# Shaping a minibinder against a galactitol-specific IIA component

The target was the galactitol-specific IIA component of the phosphotransferase system (PTS) from *Alkalibaculum bacchi*.

Target sequence: MGLQDFLNNDLVFIHTSARTSEEVFKQVADKAMSMDMITDAFLEKVTEREKNFPTGIETERFGVAIPHTNPEYVTKQFIAVVTSEEGVPFSRMDDANAQIKAKVIFVLGLNEPHTQLESLQAIMAVLQNDDKIQQILDSTDVEQVIKSILA

Its binding site spanned helices, strands and loops. The target offered nonpolar side chains, including F53, I66, P71, M93, L117, L120 and M124, among polar and charged ones such as R49, H68, D94 and Q128.

Starting minibinder, 71 residues: DEAERLARAVQRRLIAQGLRVYVLVFAYYDPDDDDGELSYLMIAFTLDEVKVFDDVEPDDDPDEIAAAFAQ

The binder's first strand laid Y22, L24, F26 and Y28 against this surface, and its second strand added L41, I43 and F45. From the first helix, E4 formed a salt bridge with target R49. Residues below belong to the binder unless marked as the target's.

All structures and binding outcomes here were predicted by computer, and none was measured in an experiment. Each candidate carried one or two swaps and was compared with the working design, meaning the best one up to that point.

## The first strand and its neighbours

The first candidate carried L24I, and predicted affinity was essentially unchanged. Leucine had touched target I66, M93 and M124, whereas isoleucine, which branches closer to the backbone, met target I66 and H68. The two arrangements appeared comparable, and L24 stayed.

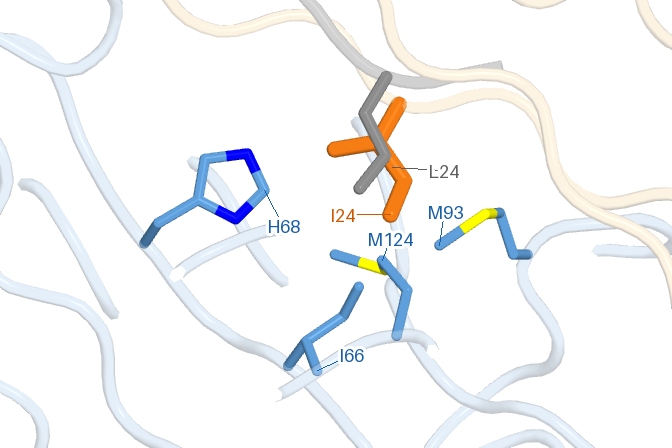
L24I beside target I66, H68, M93 and M124, with the old side chain in gray, the new one in orange and target residues in blue. Dashes in these pictures mark polar contacts in a single prediction; only those that persist from model to model count as bonds in the text.

With A27L and L41K, predicted affinity fell. L27 reached target N70 as well as P71, while K41 kept target L117 but lost P113. Nearby, F26 came away from target L108 and P113, and L24 from target M124. Either added bulk or a charge on a nonpolar patch could have unsettled the strand, and neither swap was kept.

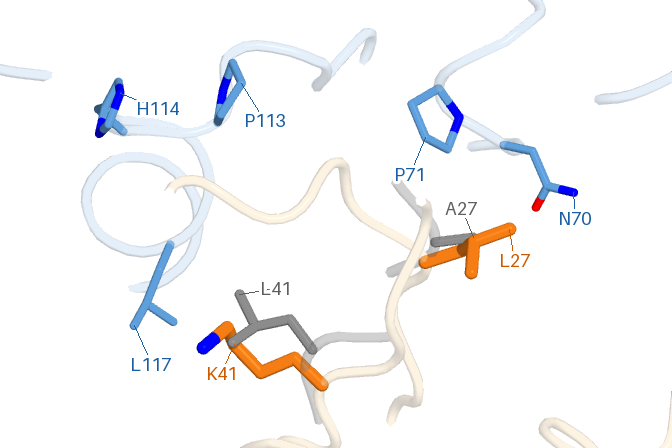
A27L and L41K with target N70, P71, P113, H114 and L117.

Pairing R8L with Y29H left predicted affinity about level. Position 8 traded a hydrogen bond to the backbone of target P54 for nonpolar contact with target F53, and histidine took over tyrosine's contact with target P71. The V25 backbone also gained a hydrogen bond to target H68. Gains and losses may have cancelled, and the working design stood.

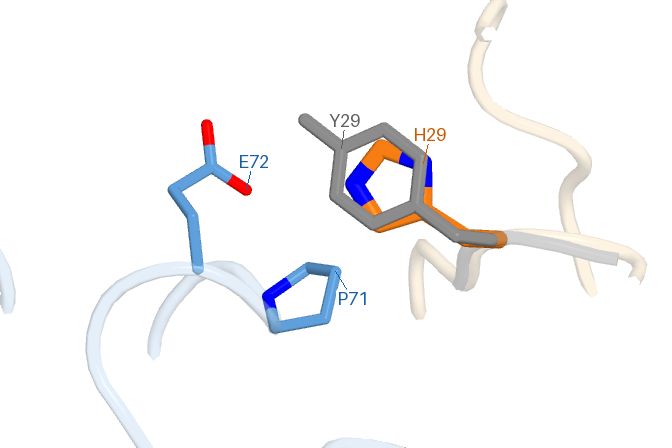
Y29H next to target P71 and E72.

V25Y underperformed in silico and was dropped. Valine had only grazed target R49 and H68. Tyrosine formed a hydrogen bond to target R49, but through its backbone, so the large ring found no steady partner. Meanwhile F26 lost target L110 and R20 came close to target R92, a meeting of positive charges that may have added to the cost.

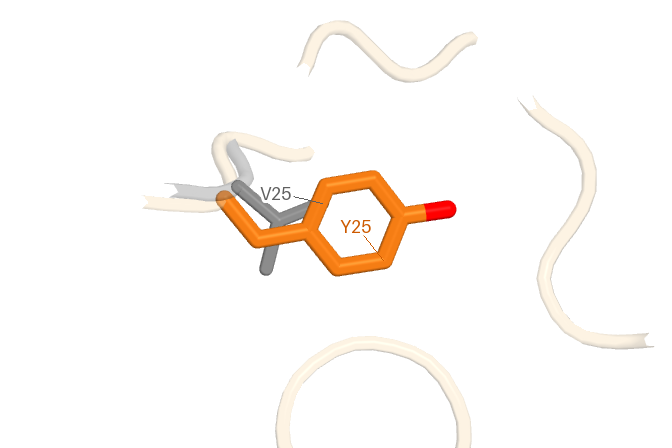
V25Y, with no target residue near enough to be drawn.

Predicted affinity was lower with F26Y and L38M, so both were discarded. Phenylalanine had nestled among target H68, L108, L110, P113 and L120. Tyrosine retained target L110 and P113 and picked up P71, while position 38 lost its own hold on target P71. A hydroxyl may have suited this largely nonpolar pocket poorly, though the pair could not establish that.

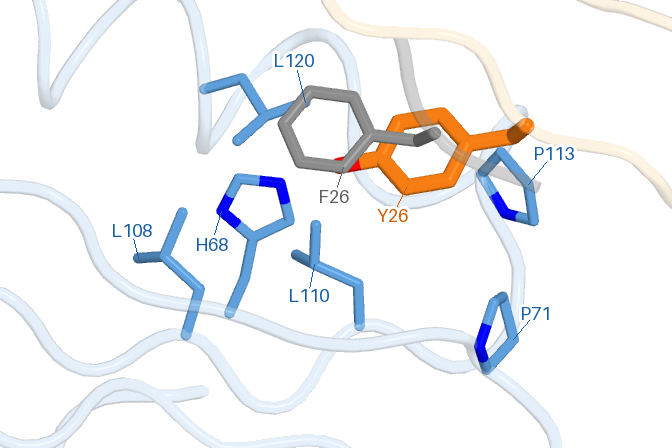
F26Y among target H68, P71, L108, L110, P113 and L120.

## Around target P71

L38P made little difference to predicted affinity and was not adopted. Leucine had rested against target P71, and proline made no lasting contact with the target. This loop contact therefore seemed dispensable.

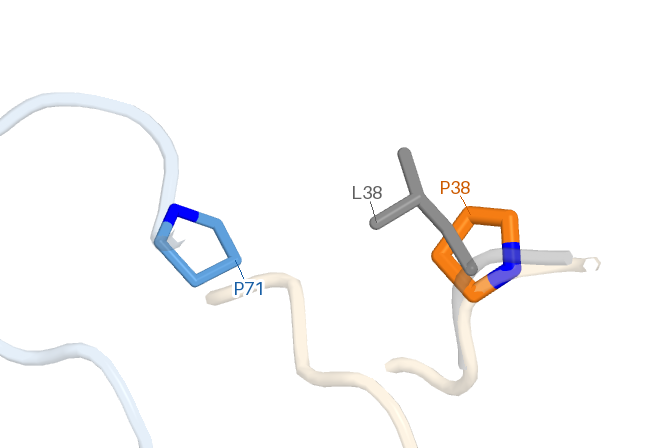
L38P near target P71.

The candidate combining Q11H and A27Q had lower predicted affinity and was set aside. H11 leaned on target D94, which glutamine had only brushed, and Q27 still met target P71. However, L24 lost target M124, F26 lost target L108 and Y29 lost target P71. The first two losses had also accompanied A27L, suggesting that a larger residue at 27 disturbed the strand.

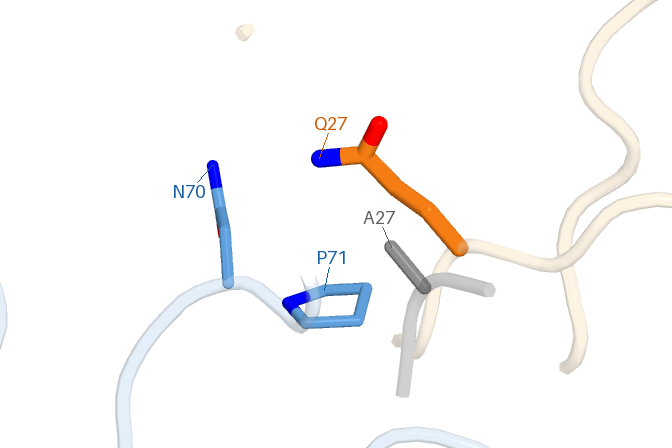
A27Q beside target N70 and P71.

## The target-facing side of the sheet

After F45I, predicted affinity held roughly steady. Isoleucine preserved the contact with target M124 and also reached target Q128, while V50 joined in against the same methionine. An aromatic ring was apparently unnecessary here, but without a clear gain F45 remained.

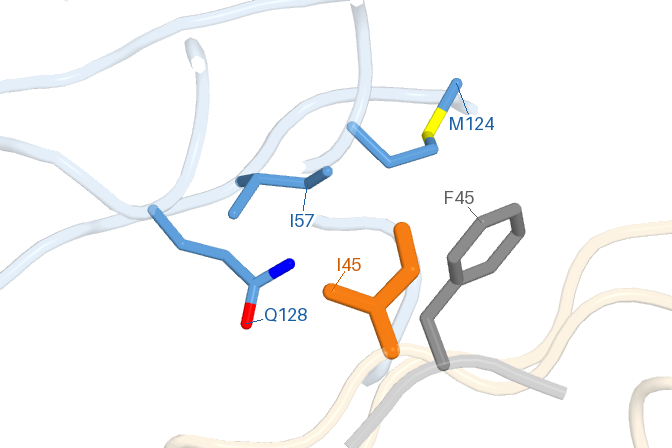
F45I with target I57, M124 and Q128.

F26Y on its own lowered predicted affinity. The binder shifted on the target, leaving tyrosine against target P71 and P113 and away from target H68, L108, L110 and L120. L24 also lost target M93 and M124. Tyrosine differs from phenylalanine only by a hydroxyl, which is costly to bury without a hydrogen-bond partner, and that plausibly drove the ring from its pocket. F26 was retained.

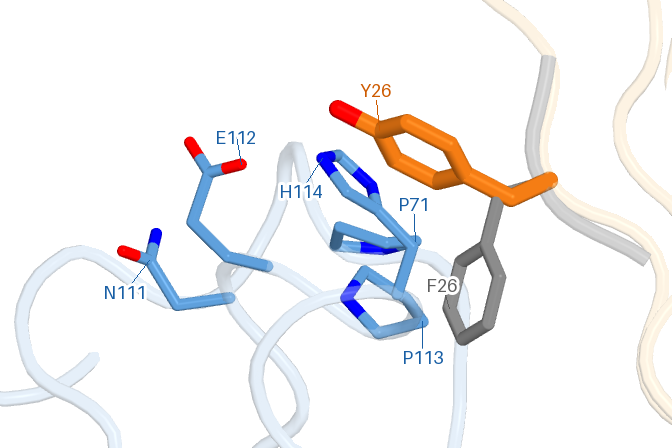
F26Y with the old binder laid onto the new pose, alongside target P71, N111, E112, P113 and H114.

R20H together with L24Y underperformed in silico, and neither was carried forward. Locally both looked useful: H20 hydrogen-bonded to target D94, and Y24 kept target I66 and M93 while exchanging M124 for T55 and H68. Yet F26 lost target L110 and P113, and Y28 lost target H114. Those losses or the new hydroxyl may have outweighed the gains, but the contacts did not settle the cause.

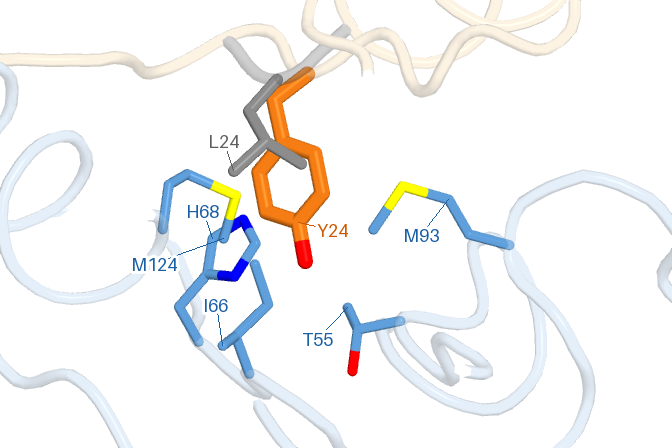
L24Y among target T55, I66, H68, M93 and M124.

F45T gave about the same predicted affinity as the working design, which stayed as it was. Threonine still touched target M124 and added a hydrogen bond to target Q128. Like isoleucine before it, it suggested a tolerant position on the border between nonpolar and polar surface.

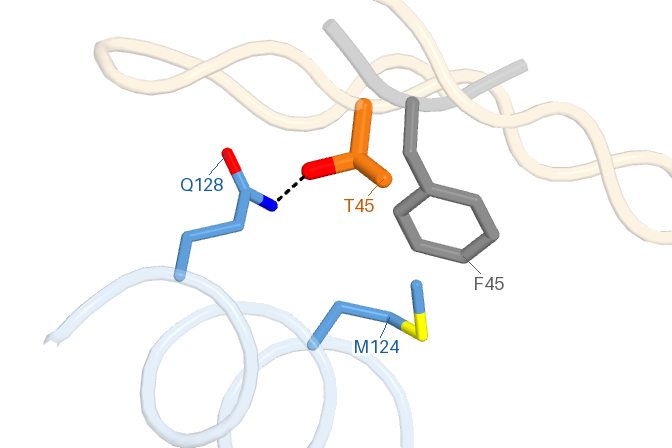
F45T beside target M124 and Q128.

## The first helix and the flanks of the sheet

With Q11M and V52I, predicted affinity rose, and this candidate became the working design. Glutamine had only skimmed target M93 and D94, whereas methionine's flexible, nonpolar chain settled against both. On the third strand, isoleucine reached target L117 from a position where valine had no steady contact. Each swap added packing, so either or both could have been responsible.

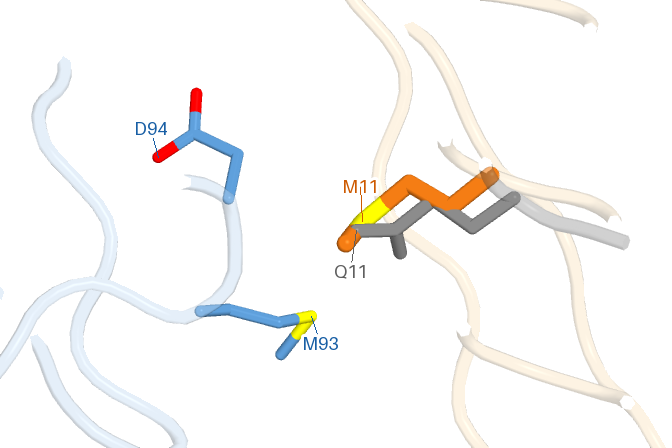
Q11M next to target M93 and D94.

Predicted affinity fell when M11Q was combined with D55A, so M11 and D55 stayed. The restored glutamine touched target D94 but not M93, and R8 lost its hydrogen bonds to the backbone of target F53 and P54. Position 55 had no stable target contact in either form. That made the loss of methionine the likelier cause, although an indirect effect of D55A remained possible.

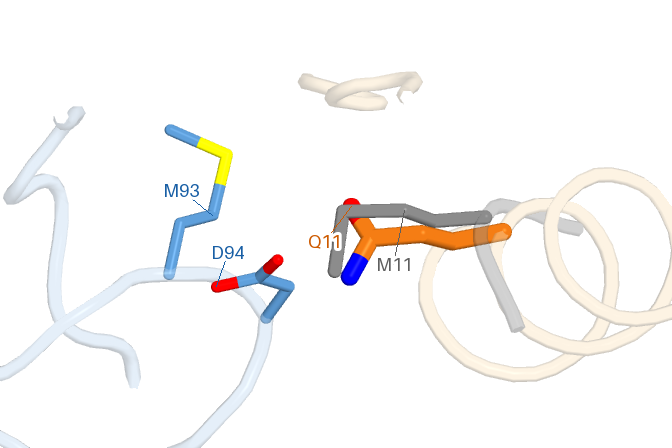
M11Q with target M93 and D94.

Y29N left predicted affinity much as it was and was not taken up. The shorter asparagine only brushed target P71 and H114, and L38 also slipped off target P71, while L41 gained contact with target L117. Once again, close contact with that target proline seemed optional.

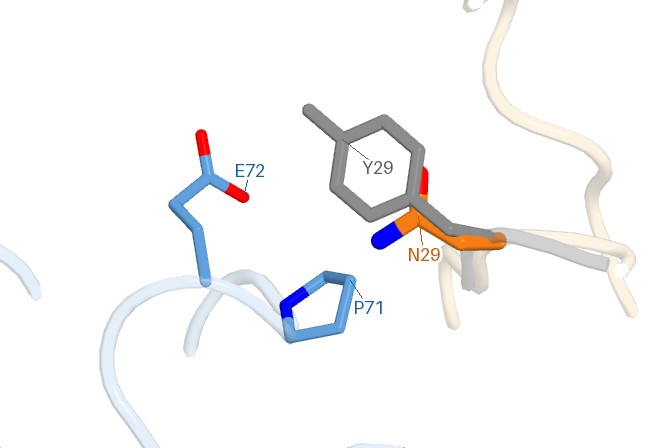
Y29N near target P71 and E72.

For E4I with V23E, predicted affinity was far lower, and the pair was rejected. Isoleucine stayed against target R49 and F53 but could not replace glutamate's salt bridge. E23 brought a charge to the fringe of target H68 and M93 without forming a bridge of its own. L24 also lost target M93, and F26 lost target L108. Breaking a charge pair and introducing an unpaired charge could each have been costly.

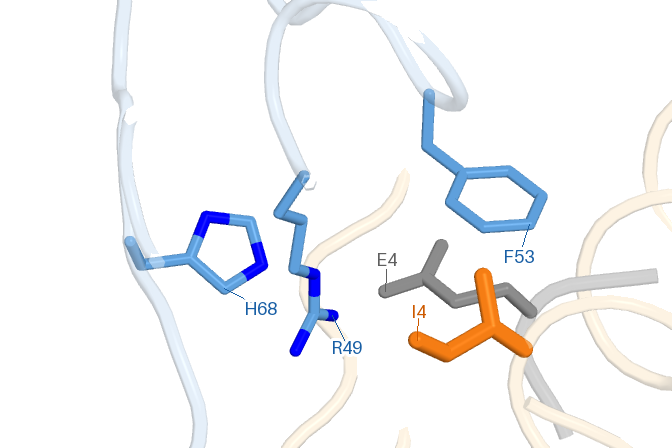
E4I beside target R49, F53 and H68.

## Around target M93

L24F outperformed the working design in silico and was carried forward. Phenylalanine met target I66, M93 and M124, just as leucine had, so its broader ring may have filled the same space more fully. Elsewhere, L41 gained target L117 and R8 lost its hydrogen bonds to the backbone of target F53 and P54, which suggested that those bonds were not essential.

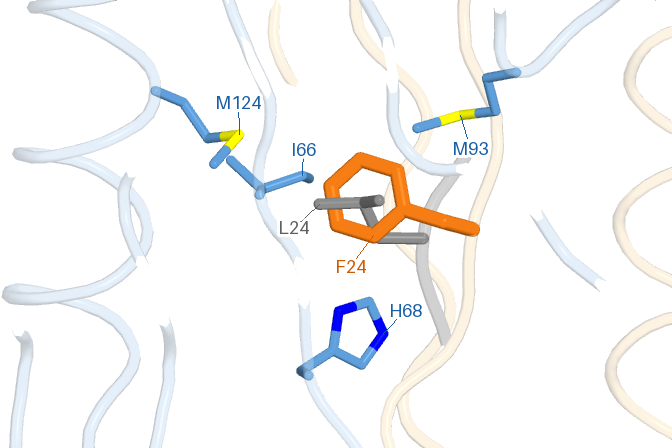
L24F among target I66, H68, M93 and M124.

Combining M11Q with A27L made predicted affinity fall sharply, and neither swap was kept. Position 11 again lost target M93, while leucine, like alanine in this design, only grazed target N70, P71 and P113. R8 also left target F53, and R20 lost a hydrogen bond to the backbone of target E58. Both swaps had appeared in earlier unfavorable pairs, and their shares could not be separated.

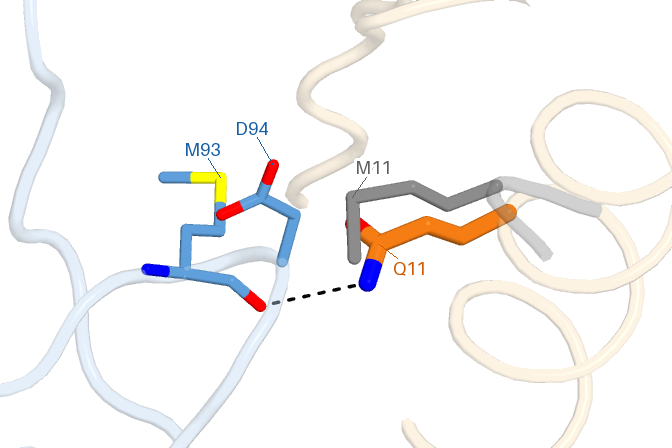
M11Q alongside target M93 and D94.

With F24D and L47H, predicted affinity was higher, and both entered the working design. Aspartate gave up target I66 and M124, kept target M93 and formed a salt bridge with target R49. Position 47 left target E60 and made only glancing contact with target Q128, while F26 lost target L110 and P113. The new charge pair was the most plausible source of the gain, though F24D was never tested alone. Position 24 apparently could use either the nonpolar patch or the neighbouring arginine.

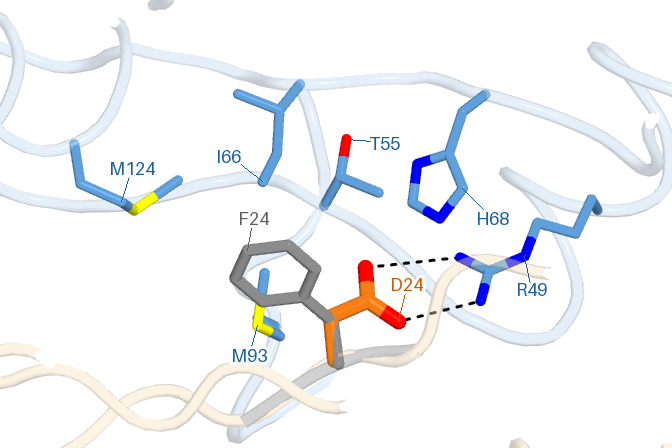
F24D with target R49, T55, I66, H68, M93 and M124.

## The whole interface

That candidate was the best overall, with predicted affinity far higher than the start and a confidently modelled interface. It differed from the starting design by Q11M, L24D, L47H and V52I.

Final sequence: DEAERLARAVMRRLIAQGLRVYVDVFAYYDPDDDDGELSYLMIAFTHDEVKIFDDVEPDDDPDEIAAAFAQ

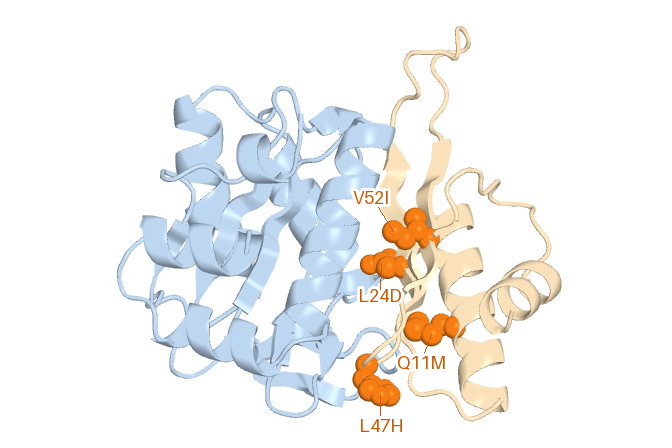
The final complex, with the target in pale blue, the binder in pale orange and side chains that differ from the start as orange spheres.

The predictions favored a strand laid across the site, with Y22 against target I57, M93 and D94, and backbone hydrogen bonds from V25 to target R49 and H68 and from A27 to target Q116. At 26 they preferred phenylalanine to tyrosine, seated against target H68, L108 and L120. They also favored acidic residues at 4 and 24, both paired with target R49, although that evidence came from double swaps. Among the nonpolar residues tried at 24, phenylalanine did best.

Around this core, the favored design placed methionine at 11 against target M93 and covered target L117, L120 and M124 with the nonpolar L41, I43, V50 and I52. Positions 29, 38 and 45 accepted quite different side chains with little predicted effect.

The clearest things to avoid were tyrosine at 25 and at 26, each of which lowered predicted affinity alone. Paired swaps argued more tentatively against enlarging A27, putting lysine at 41, tyrosine at 24 or glutamate at 23, and giving up either M11 or the E4 salt bridge.